# Fitting a nanobody to an ester cyclase

How does a binder cover oily aromatic side chains without stranding the polar groups beside them? This site on a Steroidobacteraceae ester cyclase poses that problem, with phenylalanines and a tryptophan lying near a helix histidine, charged residues and exposed backbone.

Target: MKQSVDVLFDSLASAWNSQNLDALCALFTPDCTYIDLAFNVTSRGHAGLRDFARHVYATLPNFYLQFPVRFGSGNQAASEWIITGTWRGDFEGADCTGRATRFTGLSRYELVDDKIRLNLDCWDFLALAKVLRPGAKVAFEPM

Starting nanobody: EVQLVESGGGLVQAGGSLRLSCVASGITIRLRSMAWYRQPPGNERDWVATIRPFITFYADSVKGRFTVSRDNAKNTLYLQMNSLEPEDTATYYCWDNQRDIWGQGTLVTVSS

The predicted pose of the binder on its target:
């Protein structure tokens, strides 16, 4: 539903951008699962979602989310999003505070009674790493 | 079967240091989101530190004193605790985000 999709994503952006955790959780079912594949994090229920959002805001105190591309069909939705903000804290062992960030991603959503039960974020972690550590190589620790 | 086993707790005087270990089995800890929590006597479990790929987070009460790290070769998560205070007295738990699995805990007692 096109109208339902725009209401969903406008509400989601508003909740995230206002940093209103009650408003954010109200868009999700109590048993929701929030998965961020790039950070490799699964957050469960409203408690997990609140913790995830607090970690996000800790790194991006001026977090700003836009949904330029939106899709919906039945109980499923998808988006392309853009996040901007100014990084606060360490990244890969270096203090990256004050670095402007912009990164994009895609997400898939499962809905139950117009609330999100599944939110799956997929994005290019290297894009964030390039912004925070320009010119550096990102490597995995050897086994 | 997935298990997390904490060790390294004990009695230490204020200002001292301890390193806690969390040995994992049944999973490979590389690139996982994992955390340390603590439960002070008679209180709720509080978040202490989180490790994710490339990023760590700390509760304000421990920032600058505690460091979370992992050794992939030993499949072990660590919590280095420096400048310990009596308020750090608690049972410390290791947690794996993906499996939602907790260790049994290790007791840390900080005497004044």
């Amino acid at each position: 539903m096109k109208q339902s999709v725009d209401v969903l994503f406008d509400s989601l952006a508003s909740a995230w951008n206002s940093q209103n955790l009650d408003a954010l959780c109200a868009l999700f079912t109590p048993d929701c699962t929030y998965i961020d594949l790039a950070f490799n994090v699964t957050s469960r229920g409203h408690a997990g979602l609140r913790d995830f959002a607090r970690h996000v805001y800790a790194t991006l105190p001026n977090f700003y989310l836009q949904f330029p591309v939106r899709f919906g069909s039945g109980n499923q939705a998808a988006s392309e999003w853009i996040i901007t903000g100014t990084w606060r804290g360490d990244f890969e062992g270096a203090d990256c505070t004050g670095r402007a960030t912009r990164f994009t991603g895609l997400s898939r959503y499962e809905l139950v009674d117009d609330k999100i039960r599944l939110n799956l974020d997929c994005w290019d972690f290297l894009a964030l790493a390039k912004v925070l550590r320009p010119g550096a190589k990102v490597a995995f620790e050897p086994m | 079967e997935v298990q997390l086993v904490e060790s390294g707790g004990g009695l230490v005087q204020a200002g001292g240091s301890l390193r806690l270990s969390c040995v994992a089995s049944g999973i490979t800890i590389r690139l996982r989101s994992m955390a340390w929590y603590r439960q002070p006597p008679g209180n709720e479990r509080d978040w202490v530190a989180t490790i994710r790929p490339f990023i760590t987070f700390y509760a304000d009460s421990v920032k600058g004193r505690f460091t979370v790290s992992r050794d992939n070769a030993k499949n072990t998560l660590y919590l280095q605790m420096n400048s310990l205070e009596p308020e750090d007295t608690a049972t410390y738990y290791c947690w794996d985000n993906q499996r939602d699995i907790w260790g049994q805990g290790t007791l840390v007692t900080v005497s004044s």

All structures and binding effects here are computed, and none is measured in a laboratory. Numbering runs sequentially along each chain rather than by an antibody scheme. Each mutant is made from, and compared with, the incumbent, the best design so far. Changes always refer to the binder.

## CDR3 and the target strand

Binder Arg99, in CDR3, only grazes target Arg44. Is R99D predicted to be a gain, a loss or neutral for binding?

A large loss. The model finds no reliable pose for the mutant. An acid near an arginine looks attractive, and the original contacts do not explain the result.

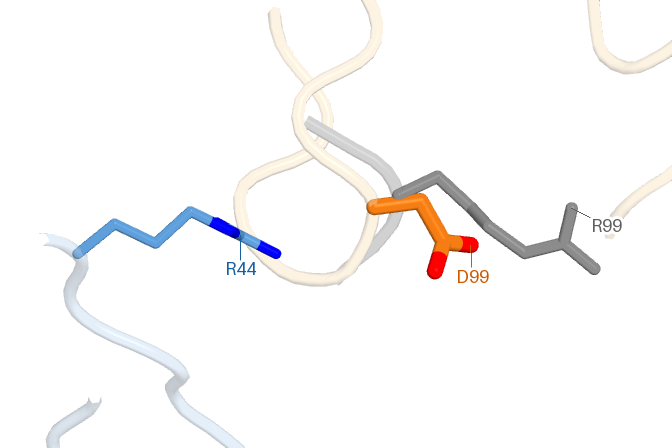
R99D is laid onto the earlier pose near target Arg44, with the old side chain gray, the new one orange and target residues blue. Only one of the repeated predictions is pictured each time, with dashes for its possible hydrogen bonds; a bond that most other predictions lack is treated as absent in the text.

## CDR2 and the aromatic cluster

Binder Ile55 rests against target Phe39, Trp87 and Phe91. Is the I55L mutant modelled as tighter or looser?

Tighter, and it becomes the incumbent. Leucine meets the same three rings. Moving the branch one carbon farther from the backbone probably improves the fit.

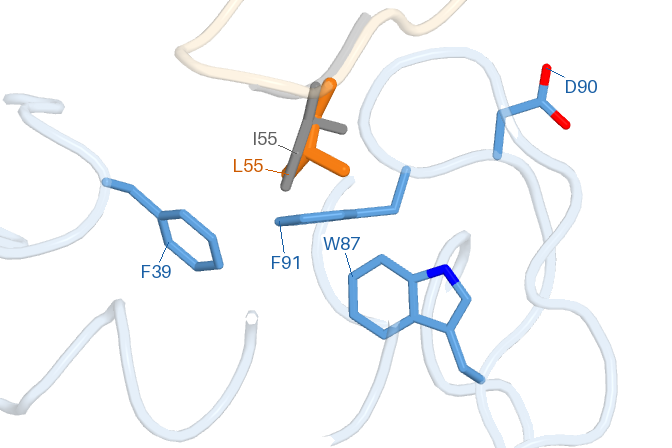
I55L is shown with target Phe39, Trp87 and Phe91.

Binder Phe54 touches target Phe91, Glu92, Phe125 and Val138, and makes a backbone-to-backbone hydrogen bond with Glu92. Is F54G predicted to bind less well?

Yes, far less well, with no dependable pose. In this design, the ring may supply packing that the rest of the interface cannot make up.

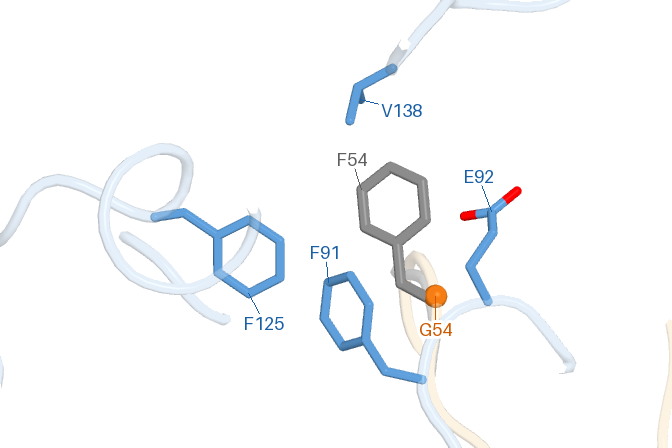
F54G is laid onto the earlier pose beside target Phe91, Glu92, Phe125 and Val138.

## CDR1 and CDR3 at the rim

Binder Arg30 contacts target Phe140 and Glu141, hydrogen bonding to the latter's backbone. Binder Asn97 lies on target Val41 and Thr42 and bonds to Thr42 and Arg44, while binder Asp100 leans on Arg44. Is R30F+N97P+D100G a predicted improvement?

No, it is a long step backward, and no convincing complex forms. Proline lacks a backbone NH and could disrupt the bonding along the strand, but the three changes cannot be separated.

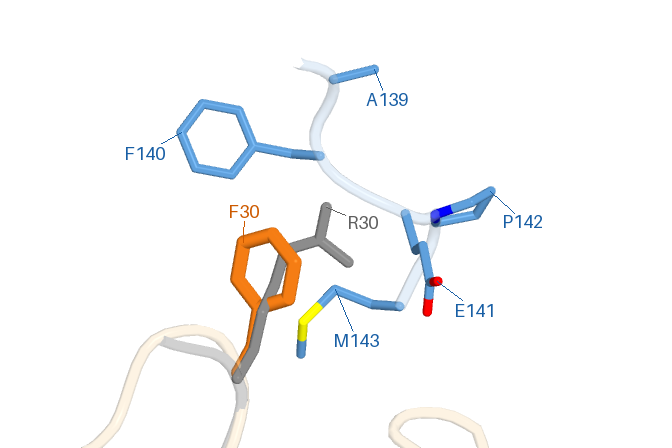
R30F is laid onto the earlier pose near target Phe140, Glu141 and Met143.

How does R30H alone, replacing that same arginine against target Phe140 and Glu141, alter the modelled interaction?

It leaves it about the same, and the incumbent stays. Histidine touches only Glu141, without the hydrogen bond, which suggests that the arginine's extra contacts matter little.

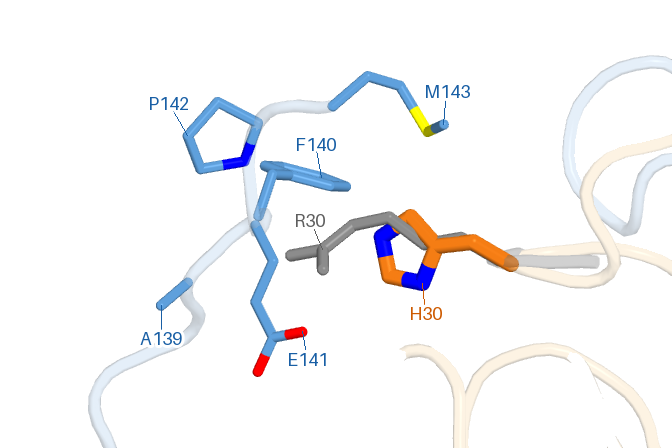
R30H is shown with target Phe140, Glu141 and Met143.

## Between strand and helix

Binder Ser33, in CDR1, brushes target Asn40 and Val41. Binder Arg52, in CDR2, lies against target Val41 and His55, and binder Arg99 skims target Arg44. Is S33T+R52W+R99N a predicted gain, loss or neutral change?

A large gain, and all three changes carry forward. Trp52 touches target Phe39, Val41, Phe52 and His55. Thr33 bonds to the Asn40 backbone and rests on Val41, while Asn99 remains marginal. Binder Pro53 gains target Phe39 and Asn40, though binder Thr50 loses His55 and binder Phe54 loses Val138. An indole plausibly suits this largely nonpolar patch better than a charged arginine, but this mutant cannot apportion the credit.

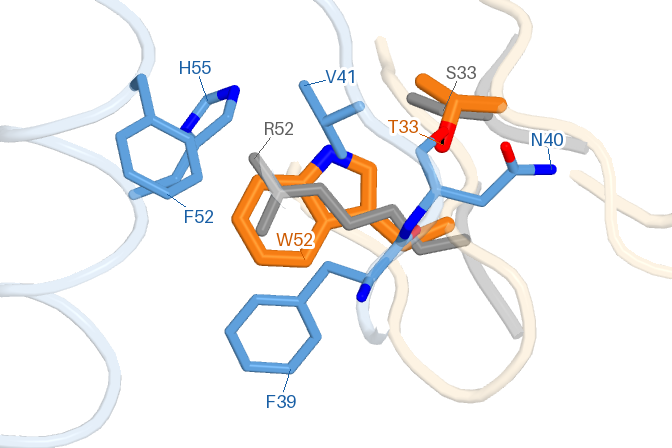
R52W and S33T are shown with target Phe39, Asn40, Val41, Phe52 and His55.

Binder Trp52 now spans target Phe39, Val41, Phe52 and His55. Is W52H expected to be tighter or looser?

Much looser. Histidine keeps only Val41, and a new contact between binder Asn97 and Val41 does not compensate. The smaller, more polar ring seems unable to bridge strand and helix.

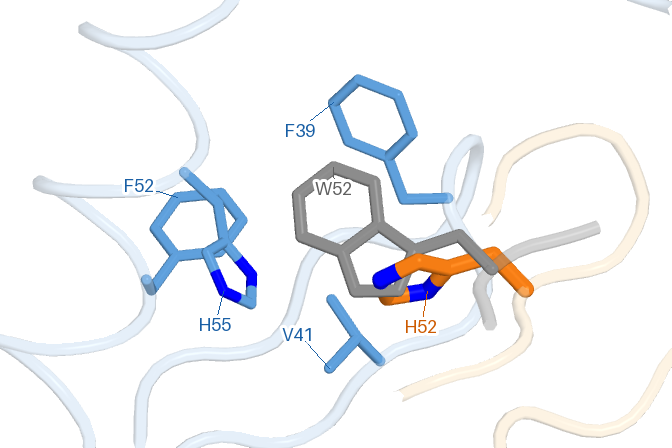
W52H is shown with target Phe39, Val41, Phe52 and His55.

Binder Thr33 bonds to the backbone of target Asn40 and touches Val41. Does T33Y bind less well in the model?

Yes, less well. Tyrosine keeps Val41 but loses the bond, and binder Pro53 leaves Asn40, although binder Arg30 and Thr50 gain contacts. The tyrosine hydroxyl probably sits too far out to replace threonine's.

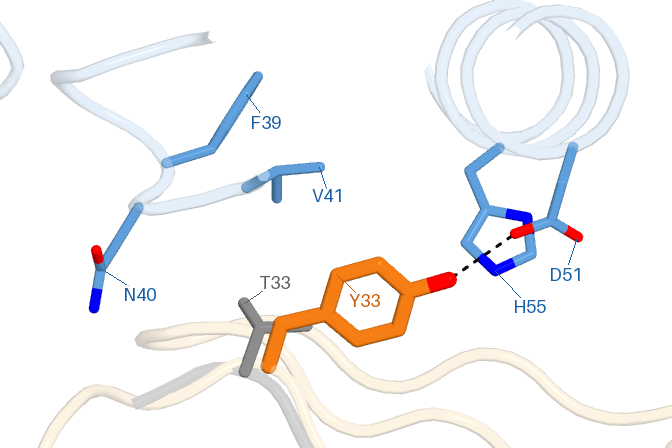
T33Y is shown with target Phe39, Asn40, Val41 and His55.

## Across CDR1, CDR2 and CDR3

Binder Arg30 touches target Glu141, binder Thr33 holds target Asn40 and Val41, and binder Phe54 meets target Phe91, Glu92 and Phe125. Is R30W+T33L+F54Y a predicted improvement?

No, it is a major setback. Trp30 adds target Phe140 and Met143, and Tyr54 keeps the old contacts, but Leu33 loses the bond to Asn40 and binder Pro53 also lets go of that residue. The missing bond is one suspect among several.

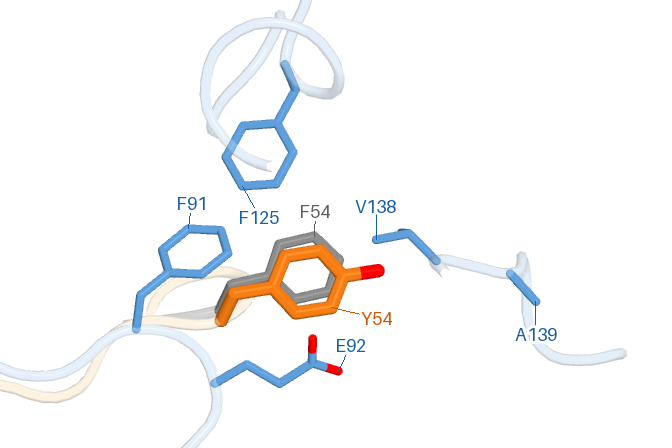
F54Y is shown with target Phe91, Glu92 and Phe125.

Binder Trp52 covers target Phe39, Val41, Phe52 and His55. Binder Phe57, in CDR2, lies on target His55 and Thr59, and binder Asp100 on target Arg44. What does W52L+F57N+D100W do to the computed interaction?

It greatly weakens it, leaving no trustworthy pose. Removing both rings from the helix is a likely cause, though Trp100 may contribute.

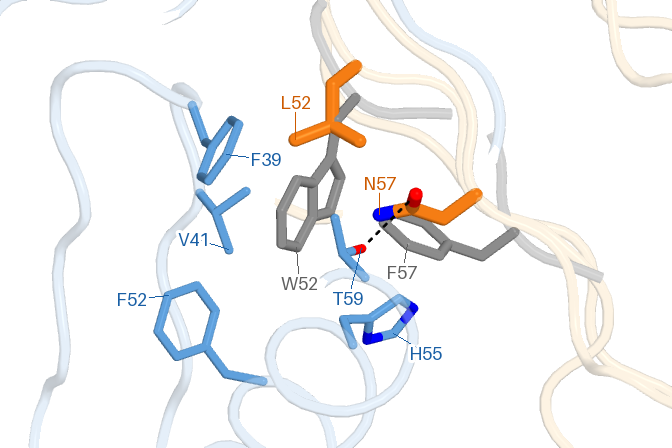
W52L and F57N are laid onto the earlier pose near target Phe39, Val41, Phe52, His55 and Thr59.

Binder Thr33 holds target Asn40 and Val41, binder Leu55 sits among target Phe39, Trp87 and Phe91, and binder Phe57 covers target His55 and Thr59. Does the model make T33M+L55K+F57D a gain, a loss or neutral?

A large loss, and the pose shifts. Met33 keeps only Val41, Lys55 moves to target His55, and Asp57 has no stable partner. Binder Arg30 gains a salt bridge to target Glu92, but binder Leu31 loses its bond to Asn40. Two charges on formerly oily contacts probably help dislodge the binder.

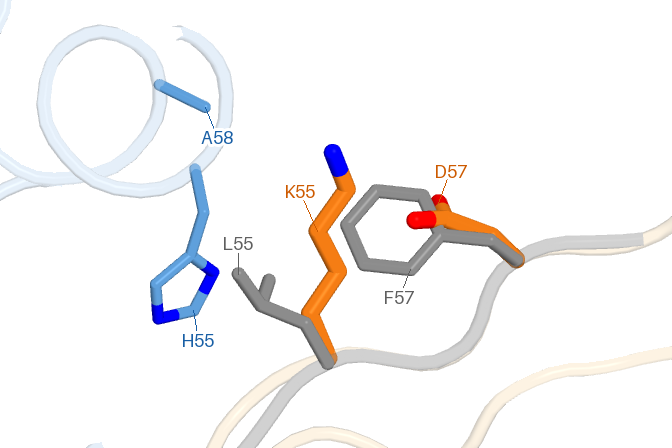
L55K and F57D are shown near target His55 and Ala58, with the old binder laid onto the new pose.

## CDR2 and its aromatic neighbours

Binder Phe54 touches target Phe91, Glu92 and Phe125, with its backbone bonded to that of Glu92. On the present incumbent, is F54G modelled as tighter or looser?

Tighter, and it takes over as incumbent. Glycine keeps the backbone bond, while binder Pro53 reaches target Phe125 and binder Leu55 reaches target Thr59. The same change was very costly before S33T+R52W+R99N. With those in place, the loop may be anchored well enough to give up the ring and settle closer.

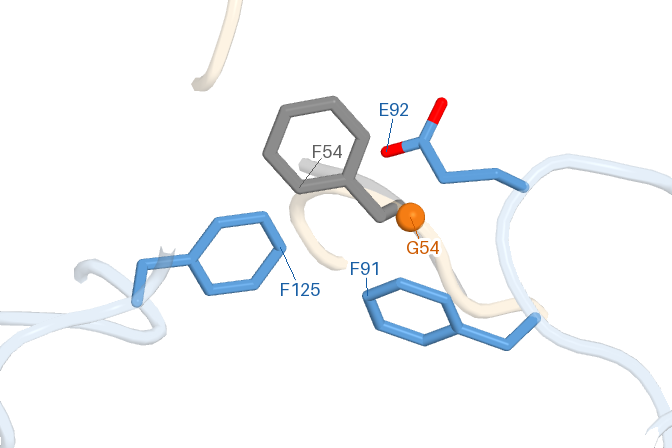
F54G is shown with target Phe91, Glu92 and Phe125.

Binder Arg30 touches target Glu141, binder Trp52 spans target Phe39, Val41, Phe52 and His55, and binder Asp100 meets target Arg44. Is R30S+W52N+D100N expected to bind less well?

Yes, far less well. Ser30 only brushes target Met143 and Asn52 hardly reaches Phe39, while Asn100 keeps Arg44. Given W52H, losing the indole is the likeliest cause, though it is not isolated here.

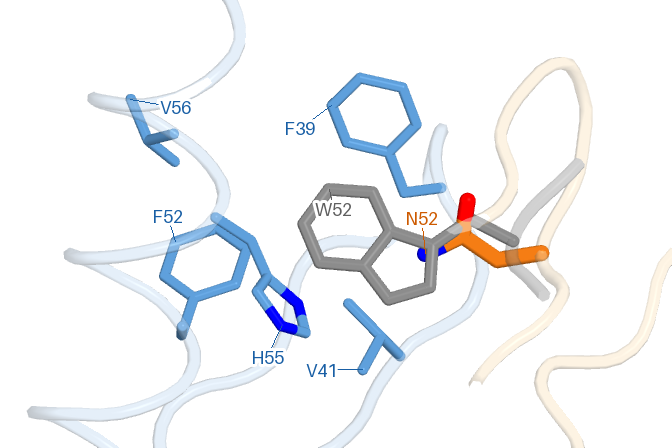
W52N is shown with target Phe39, Val41, Phe52 and His55.

Binder Leu55 contacts target Phe39, Thr59, Trp87 and Phe91. Is L55F a predicted improvement?

No, it is a step backward. The ring adds target Phe125 and Leu132 but gives up Thr59, and binder Pro53 loses Phe125. The extra bulk may crowd out a neighbour that already fits.

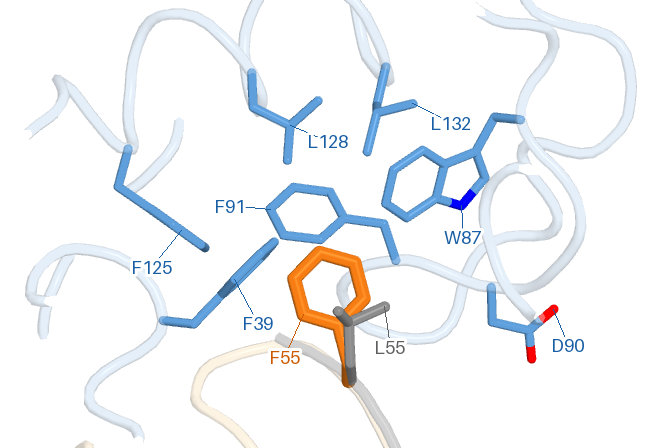
L55F is shown with target Phe39, Trp87, Phe91, Phe125 and Leu132.

## The helix face

Binder Phe57 lies across target His55, Ala58 and Thr59. How does F57Q alter the predicted interaction?

It sharply diminishes it. Glutamine touches His55 and hydrogen bonds to its side chain and backbone, but abandons Ala58 and Thr59. Exposed bonds compete with water and probably cannot replace a broad nonpolar contact.

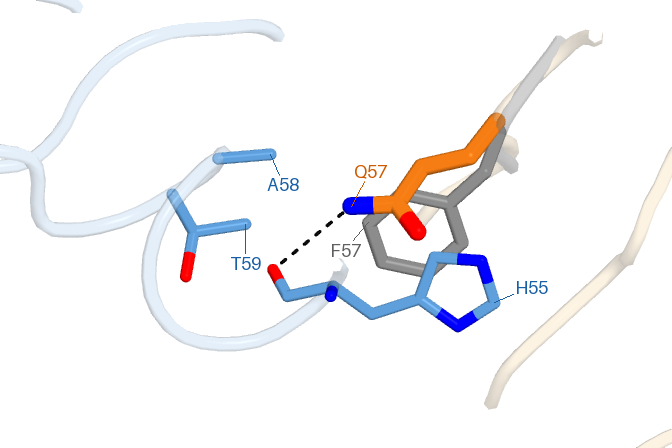
F57Q is shown with target His55, Ala58 and Thr59.

Starting from the same ring on target His55, Ala58 and Thr59, is F57Y a computed gain, loss or neutral change?

A loss, though milder than with glutamine. Tyrosine keeps His55 and Thr59 but loses Ala58, and binder Leu55 slips off Thr59. The added hydroxyl may nudge the ring out of place.

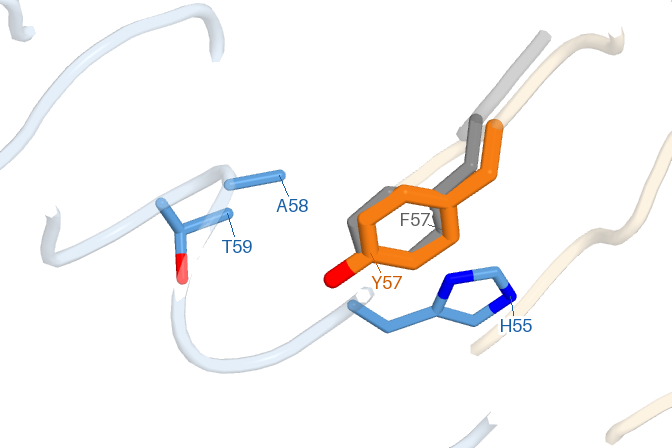
F57Y is shown with target His55, Ala58 and Thr59.

## What the target wants

The best design carries S33T+R52W+F54G+I55L+R99N. It is predicted to bind far better than the starting nanobody, with a confidently modelled interface.

Final nanobody: EVQLVESGGGLVQAGGSLRLSCVASGITIRLRTMAWYRQPPGNERDWVATIWPGLTFYADSVKGRFTVSRDNAKNTLYLQMNSLEPEDTATYYCWDNQNDIWGQGTLVTVSS

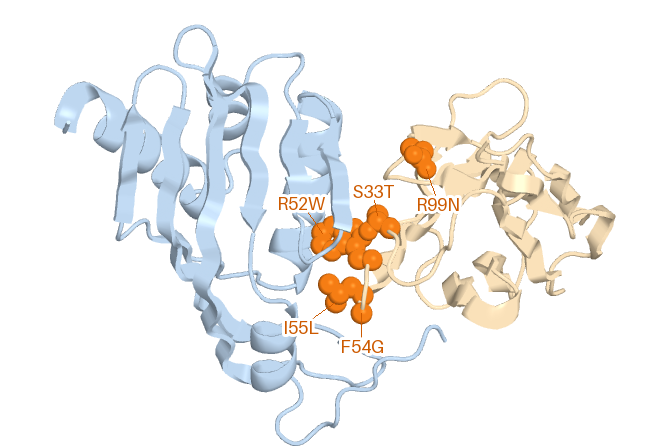
The whole final complex has the target pale blue, the binder pale orange and side chains that differ from the start as orange spheres.

The predictions favor a closely fitted, nonpolar CDR2: tryptophan at binder position 52 between strand and helix, leucine at 55 in the aromatic cluster, and phenylalanine at 57 on the helix. Glycine at 54 keeps the backbone bond to target Glu92, but is favored only in the design carrying Thr33, Trp52 and Asn99.

Along the target strand, the predictions favor a small hydrogen-bonding side chain, threonine, at binder position 33. Binder Leu31, Asn97 and Gln98 supply further bonds to that strand. Position 30 tolerates histidine as well as arginine.

The models argue against smaller residues at 52, bulky ones at 33, a ring at 55, added polarity at 57 and aspartate at 99. Extra contacts or hydrogen bonds do not by themselves promise tighter predicted binding, and a change judged in one design may behave differently in another.